# A nanobody against a YcfA family protein

The target was a YcfA family protein from an Anaerolineae bacterium: MRWKNIKARDLQILIGKLDLKDGKNRSAPHRKYWYYLDGKKHHRITLPNIHGGSGSISTGFLQKIRNQLSVTNPQFIDLINCPLSAKEYEKIIRNK

The starting nanobody, numbered sequentially along its chain, was: EVQLVESGGGLVQAGGSLRLSCVASGITISDSAMAWYRQPPGNERDWVATILDDRTFYADSVKGRFTVSRDNAKNTLYLQMNSLEPEDTATYYCWDALRNIWGQGTLVTVSS

Structure prediction before any mutation:
């Protein structure tokens, strides 16, 4: 498990790869994003503010993000490190 | 206004080398995770390499042969490709993860 090297800025990869849409609630320390499937909101993902700096993320918060994405620990790492594609993630979601 | 422009592609013999460049304008790439992807003819776009701060990551198929780097002063991402093989033939794209922006691609053809 290689989670302690994951920083808030690393999570920008999730936003771009999965084309997550911002829920526009800017008053909270965490921002809500939506994953869309077939043009409709499918599930919500809560991320820290990635634009304000390179702060660390607790392991507990990373686990919450992984649970919201509905992926295993290796799949979560592969989404961020880039081997797991958006199309592969879509297949994972459709098989749930 | 924001652009990523790849260059350096071309025809090369197997075993040869090429260096690809991706020049960014309208943004500063040092803020972003940057990646290279490639799309072989008739196939899906595959991940090649990522640079994230000082960390680099590579697909197994290119590990040891390709090196991703960047020059923040020139706002440019690089891909050094050595020991090229015909299966490396593809259009290569750079990607800015923070902004979800792709370049237009540069074609690399590796002949045997």

Nothing was measured at the bench: every structure and every effect on binding here is a model's prediction.

## CDR3 and CDR2 along the target helix

The first mutant, L98V, was predicted to diminish binding sharply. The binder's L98, in CDR3, had rested against target Q12 and hydrogen-bonded to it through the backbone. With valine, no reliable complex emerged. Valine branches right beside the backbone, which may have suited this loop poorly.

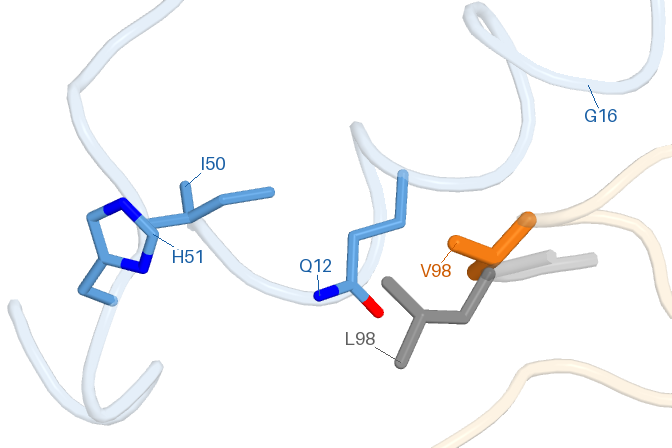
L98V near target Q12 and G16, with the old side chain gray, the new one orange and target residues blue. Throughout, dashed lines are the polar contacts of just the one model drawn; the text counts only contacts that most of the models share.

With L52F/D53L in CDR2, predicted affinity decreased greatly. The binder's L52 had lain against target D10, while its D53 formed a salt bridge with target R9. Adding bulk and removing that charge left no dependable binding mode, and either change could have been responsible.

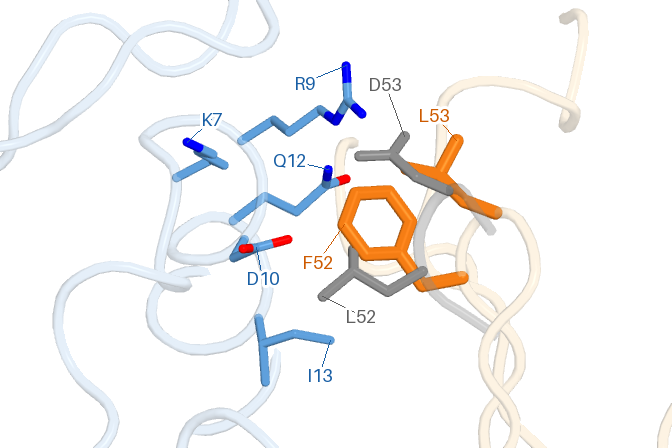
L52F/D53L near target R9, D10 and I13.

A97E, in CDR3, was a far poorer predicted binder. The small alanine had nestled against target Q12 and I13, and the mutant found no convincing fit. Glutamate probably pushed too much bulk and charge against the helix.

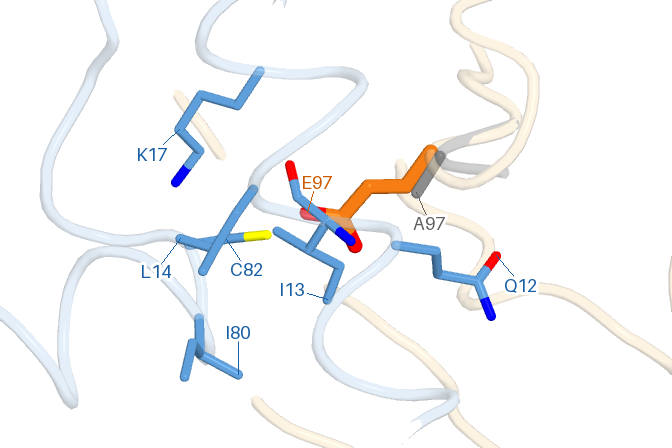
A97E laid onto the earlier pose, near target Q12 and I13.

D54Q/L98P was predicted to boost binding greatly and became the best design so far. Neither residue at CDR2 position 54 touched the target steadily. The binder's P98 still leaned on target Q12, though without leucine's backbone hydrogen bond. Elsewhere, the binder's D31 moved its backbone hydrogen bond from target R9 to Q12, its T50 bonded to the backbone of target N81, and its L52 reached target I13. Proline may have stiffened CDR3 in a useful shape, but the two mutations were not tested apart.

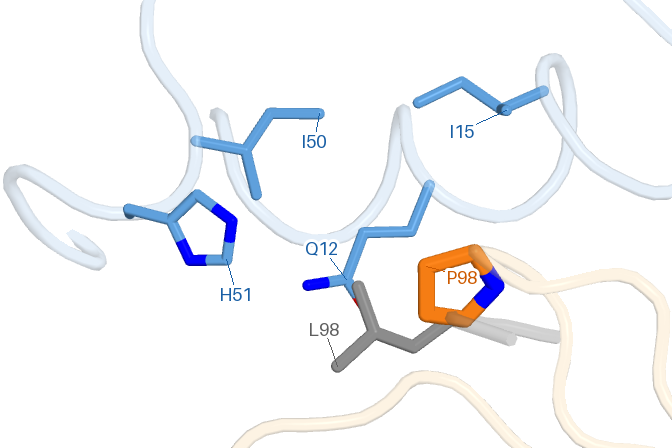
L98P near target Q12 and I15.

## CDR1 and its neighboring loops

Predicted binding was greatly reduced by D31Y/S32N/A97Q. In CDR1, D31 had made a salt bridge with target R9 and a backbone hydrogen bond to Q12, which the binder's S32 only grazed. The binder's A97 had sat against target I13, its backbone bonded to that of target G16. The mutant had no credible placement. Glutamine may have crowded the helix as glutamate seemed to, though the CDR1 changes could also have contributed.

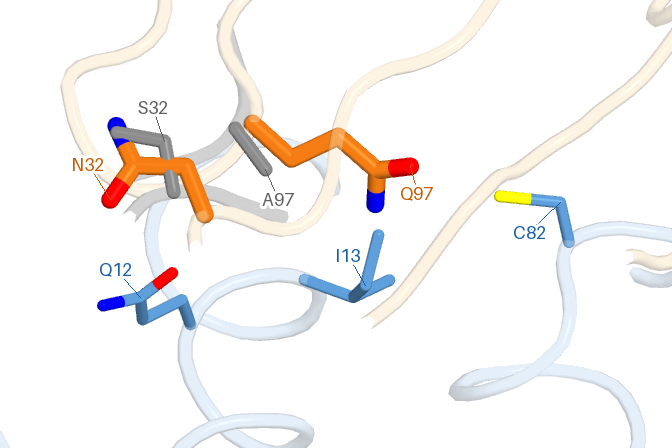
A97Q and S32N laid onto the earlier pose, near target Q12 and I13.

S30T/F57G/A97V left predicted binding essentially unchanged and was not kept. CDR1 position 30 lost its faint touch on target R9, and glycine at CDR2 position 57 gave up the packing on target N81. The binder shifted, settling V97 against target Q12, I15 and G16. Its framework Y37 gained a hydrogen bond to the target G16 backbone, while its E44 lost a salt bridge to target K87. The gains and losses apparently balanced.

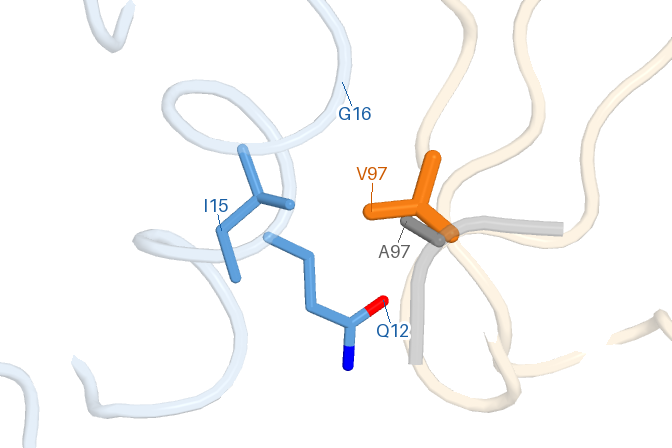
A97V near target Q12, I15 and G16, with the old binder laid onto the new pose.

## CDR2 at the charged patch, and CDR3 beside it

Predicted affinity held about steady with D53E, which was set aside. The binder's aspartate had paired with target R9 while lying close to the like charge of target D10. The longer glutamate lost the salt bridge and kept the unfavorable neighbor, and the binder's N100 lost its hydrogen bond to the target G16 backbone. The salt bridge seemed dispensable.

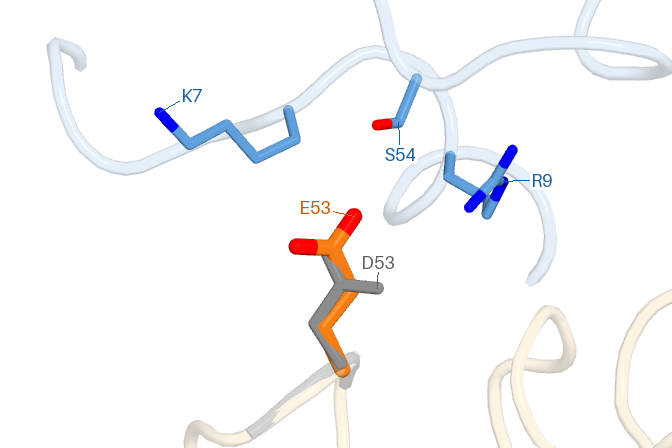
D53E near target K7, R9 and S54.

D53N/A97G also made little difference to predicted binding and was not carried forward. The binder's neutral N53 made no lasting contact, shedding both the attraction to target R9 and the repulsion from D10, which may have offset each other. Its G97 lost the packing on target I13 but kept the backbone bond to G16. Several nearby hydrogen bonds disappeared, yet a smaller residue at 97 was evidently tolerated.

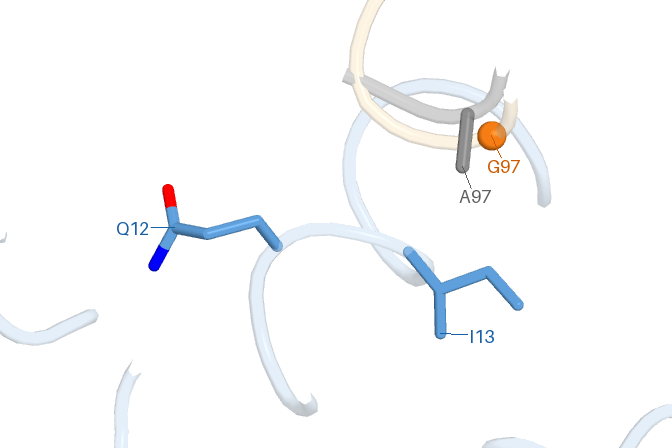
A97G near target Q12 and I13.

## Around target N81, C82 and G16

T50Y was predicted to diminish binding severely. The compact CDR2 threonine had touched target C82 and hydrogen-bonded to the backbone of N81. With tyrosine, no trustworthy complex formed, probably because the ring needed more room than this spot offered.

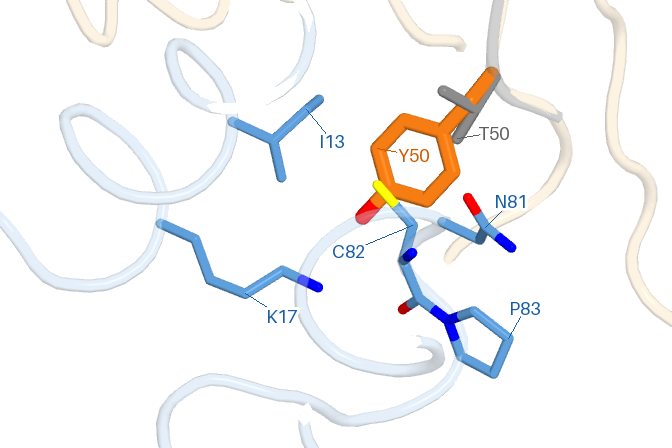
T50Y laid onto the earlier pose, near target I13, N81 and C82.

N100H was likewise a much poorer predicted binder. The CDR3 asparagine had lain against target G16 and hydrogen-bonded to its backbone, whereas histidine merely brushed it. The binder's T50 also lost its bond to target N81. Glycine leaves a helix backbone exposed, and a small amide seemed better shaped to meet it than a ring.

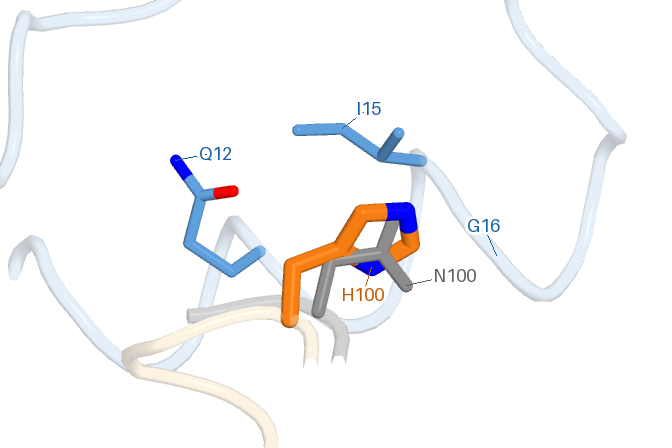
N100H near target I15 and G16, with the old binder laid onto the new pose.

F57L improved predicted binding and became the best design so far. Leucine packed against target N81 just as phenylalanine had, so the visible gains lay elsewhere. The binder's D31 now packed on target R9, and its D53 packed on target K7 and made a backbone hydrogen bond to D10, with their like charges no longer close. The smaller side chain may have let CDR2 settle more snugly.

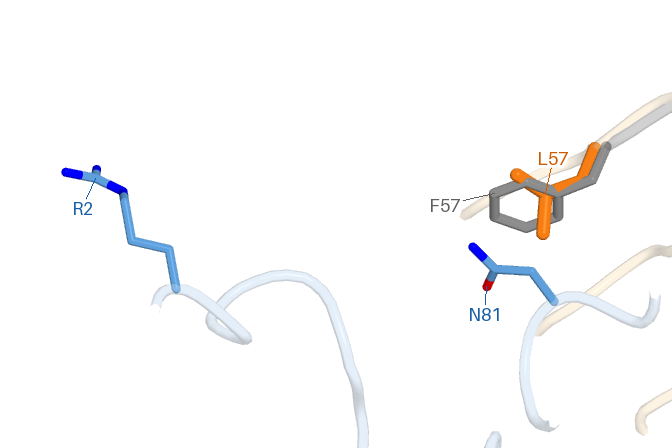
F57L near target R2 and N81.

With R55S/A97N, predicted affinity decreased steeply. In CDR2, R55 had made a salt bridge with target D10 and hydrogen bonds to target N81 and the backbone of N5. Serine could hardly span those sites, and asparagine at binder position 97 may have crowded target I13. No reliable pose remained to separate the two effects.

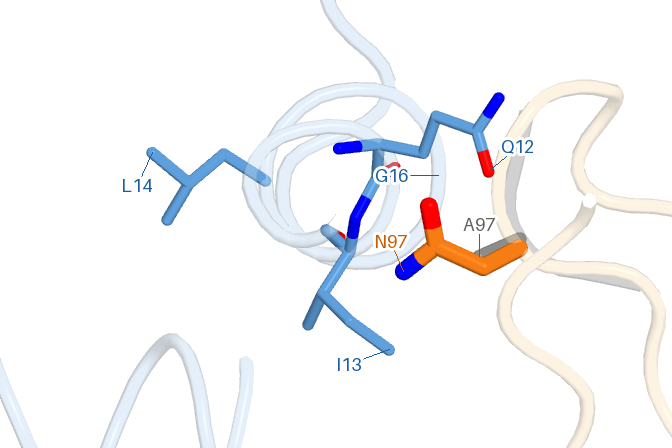
A97N laid onto the earlier pose, near target Q12, I13 and G16.

L57Y reduced predicted binding. Tyrosine still rested on target N81, but the contacts gained with leucine vanished, and the binder's D53 again lay near the charge of target D10. Both aromatic residues thus fared worse than leucine, suggesting that a ring here hindered the seating of the loop.

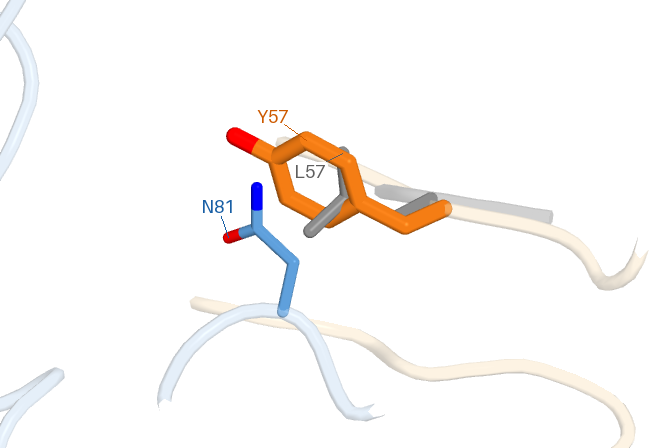
L57Y beside target N81.

## Across the three loops

L52R/Q54D/P98I was predicted to diminish binding drastically. The binder's L52 had covered target D10 and I13, its Q54 had come to rest on target K7, and its P98 had touched target Q12. The mutant yielded no convincing complex. Arginine beside the hydrophobic I13 was one plausible cause, and undoing both of the earlier mutations at 54 and 98 was another.

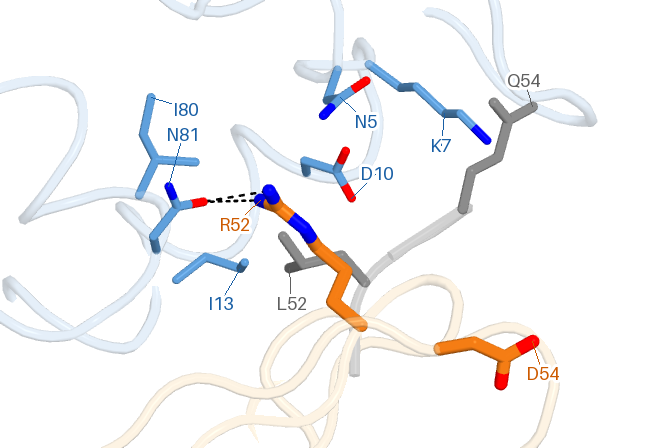
L52R and Q54D near target K7, D10 and I13.

Predicted binding was also greatly reduced with T50Y/R55H/W95F, which could not be placed with any certainty. Tyrosine at binder position 50, beside target C82, had already been damaging alone. Histidine lacked the reach and dependable charge that R55 offered target D10, and phenylalanine shrank the CDR3 ring that had covered target I13, G16 and K17. The separate costs of those last two changes remained unknown.

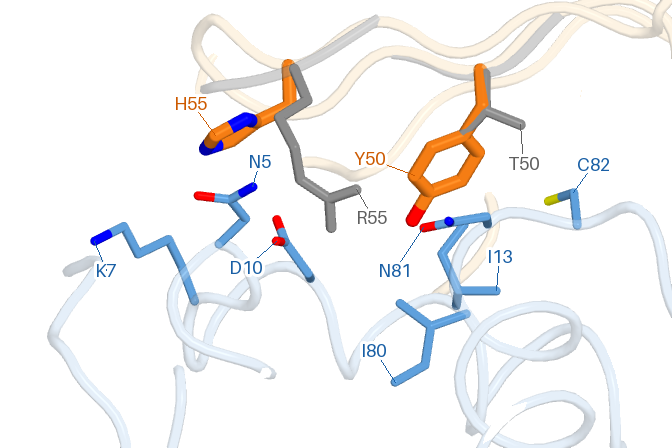
T50Y and R55H laid onto the earlier pose, near target D10, N81 and C82.

D31Y/T50V/D53E was a better predicted binder and became the best design so far. The binder's Y31 packed on target R9, giving up aspartate's salt bridge and the backbone bond to Q12. Its V50, close to threonine in size, kept the contact with target C82. Its E53 also let go of target R9 and sat near the charge of D10, but kept the contacts with target K7, S54 and D10. A tyrosine ring can lie favorably along arginine, yet the contacts did not clearly explain the gain, and no single mutation could be credited.

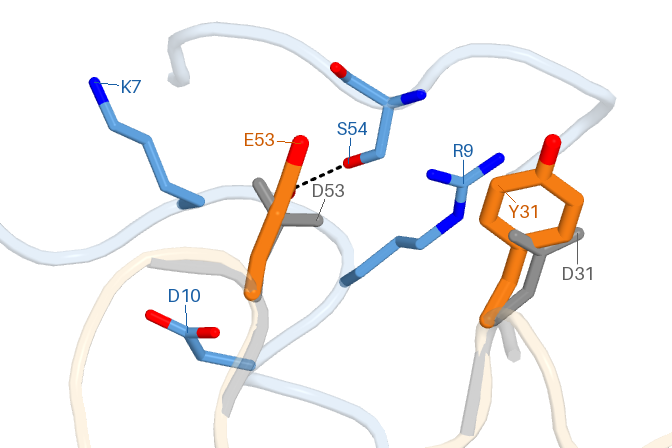
D53E and D31Y near target K7, R9, D10 and S54.

With A97H, predicted affinity decreased dramatically. The alanine had fitted against target I13, close enough for its backbone to bond with that of target G16. Histidine left no dependable binding mode, consistent with a space too tight for a ring.

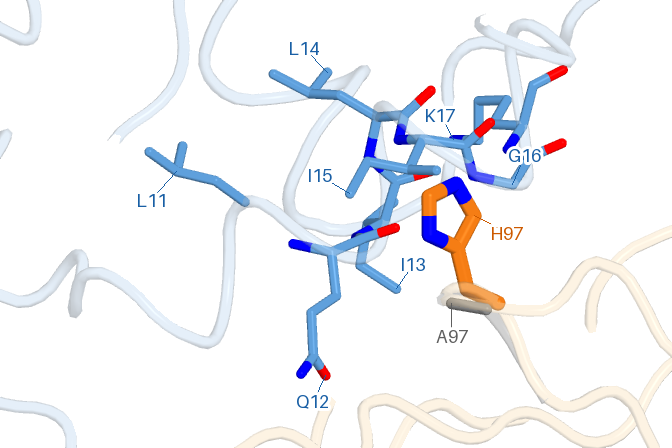
A97H laid onto the earlier pose, near target Q12, I13 and G16.

L57F/P98L/N100R was a far poorer predicted binder, with no credible pose. It restored the starting residues facing target N81 and Q12, and replaced the binder's N100, which by then hydrogen-bonded to both target D19 and the G16 backbone. Arginine might have paired with D19, but was perhaps too long to keep the close fit at G16. Any of the three changes could have contributed.

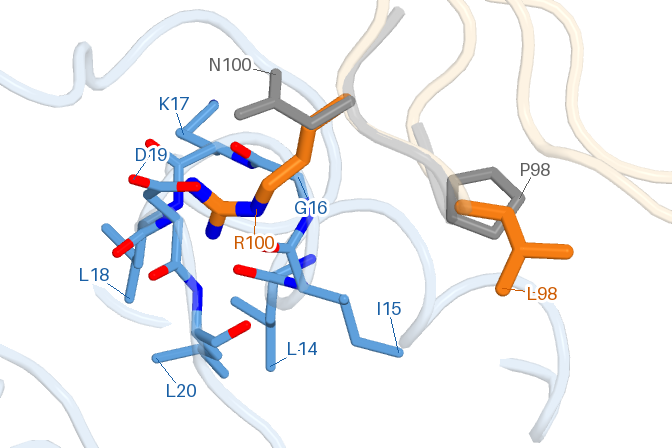
N100R and P98L laid onto the earlier pose, near target I15, G16 and D19.

## What this target wants from a binder

The best design overall carried D31Y/T50V/D53E/D54Q/F57L/L98P. It had a confidently modelled interface and was a far better predicted binder than the start: EVQLVESGGGLVQAGGSLRLSCVASGITISYSAMAWYRQPPGNERDWVAVILEQRTLYADSVKGRFTVSRDNAKNTLYLQMNSLEPEDTATYYCWDAPRNIWGQGTLVTVSS

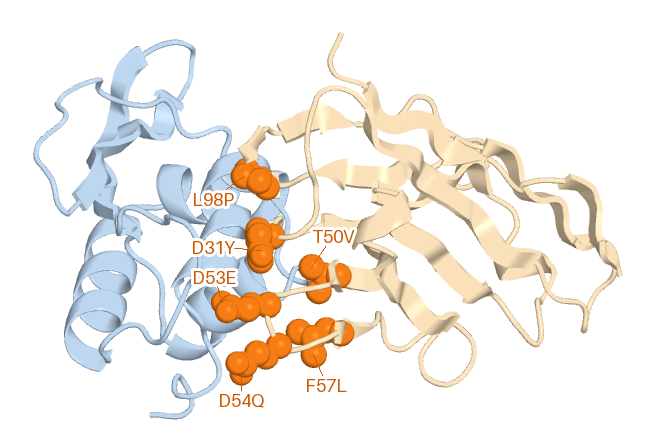
The final complex, with the target pale blue, the binder pale orange and side chains that differ from the start as orange spheres.

The predictions favored a close fit along the target helix from R9 to K17. On the binder, that meant a small residue at 97, where alanine, glycine and valine were tolerated, and N100 against the backbone of target G16. The binder's L52 and W95 covered target I13, and its P98, introduced together with Q54, lay against target Q12.

Around target N81 and C82, the predictions favored leucine at binder position 57 and a compact threonine or valine at 50. The binder's R55 tied target N5, D10 and N81 together, though it was never mutated alone. In the framework, W47 rested on target C82 and P83, and E44 paired with target K87, both untested. Salt bridges to target R9 appeared optional, since the final design met it with the ring of Y31.

The changes to avoid, by these predictions, were mostly added bulk at close contacts: tyrosine at binder position 50, aromatic rings at 57, histidine at 100, and larger polar or charged side chains at 97. Valine at 98 was also strongly disfavored.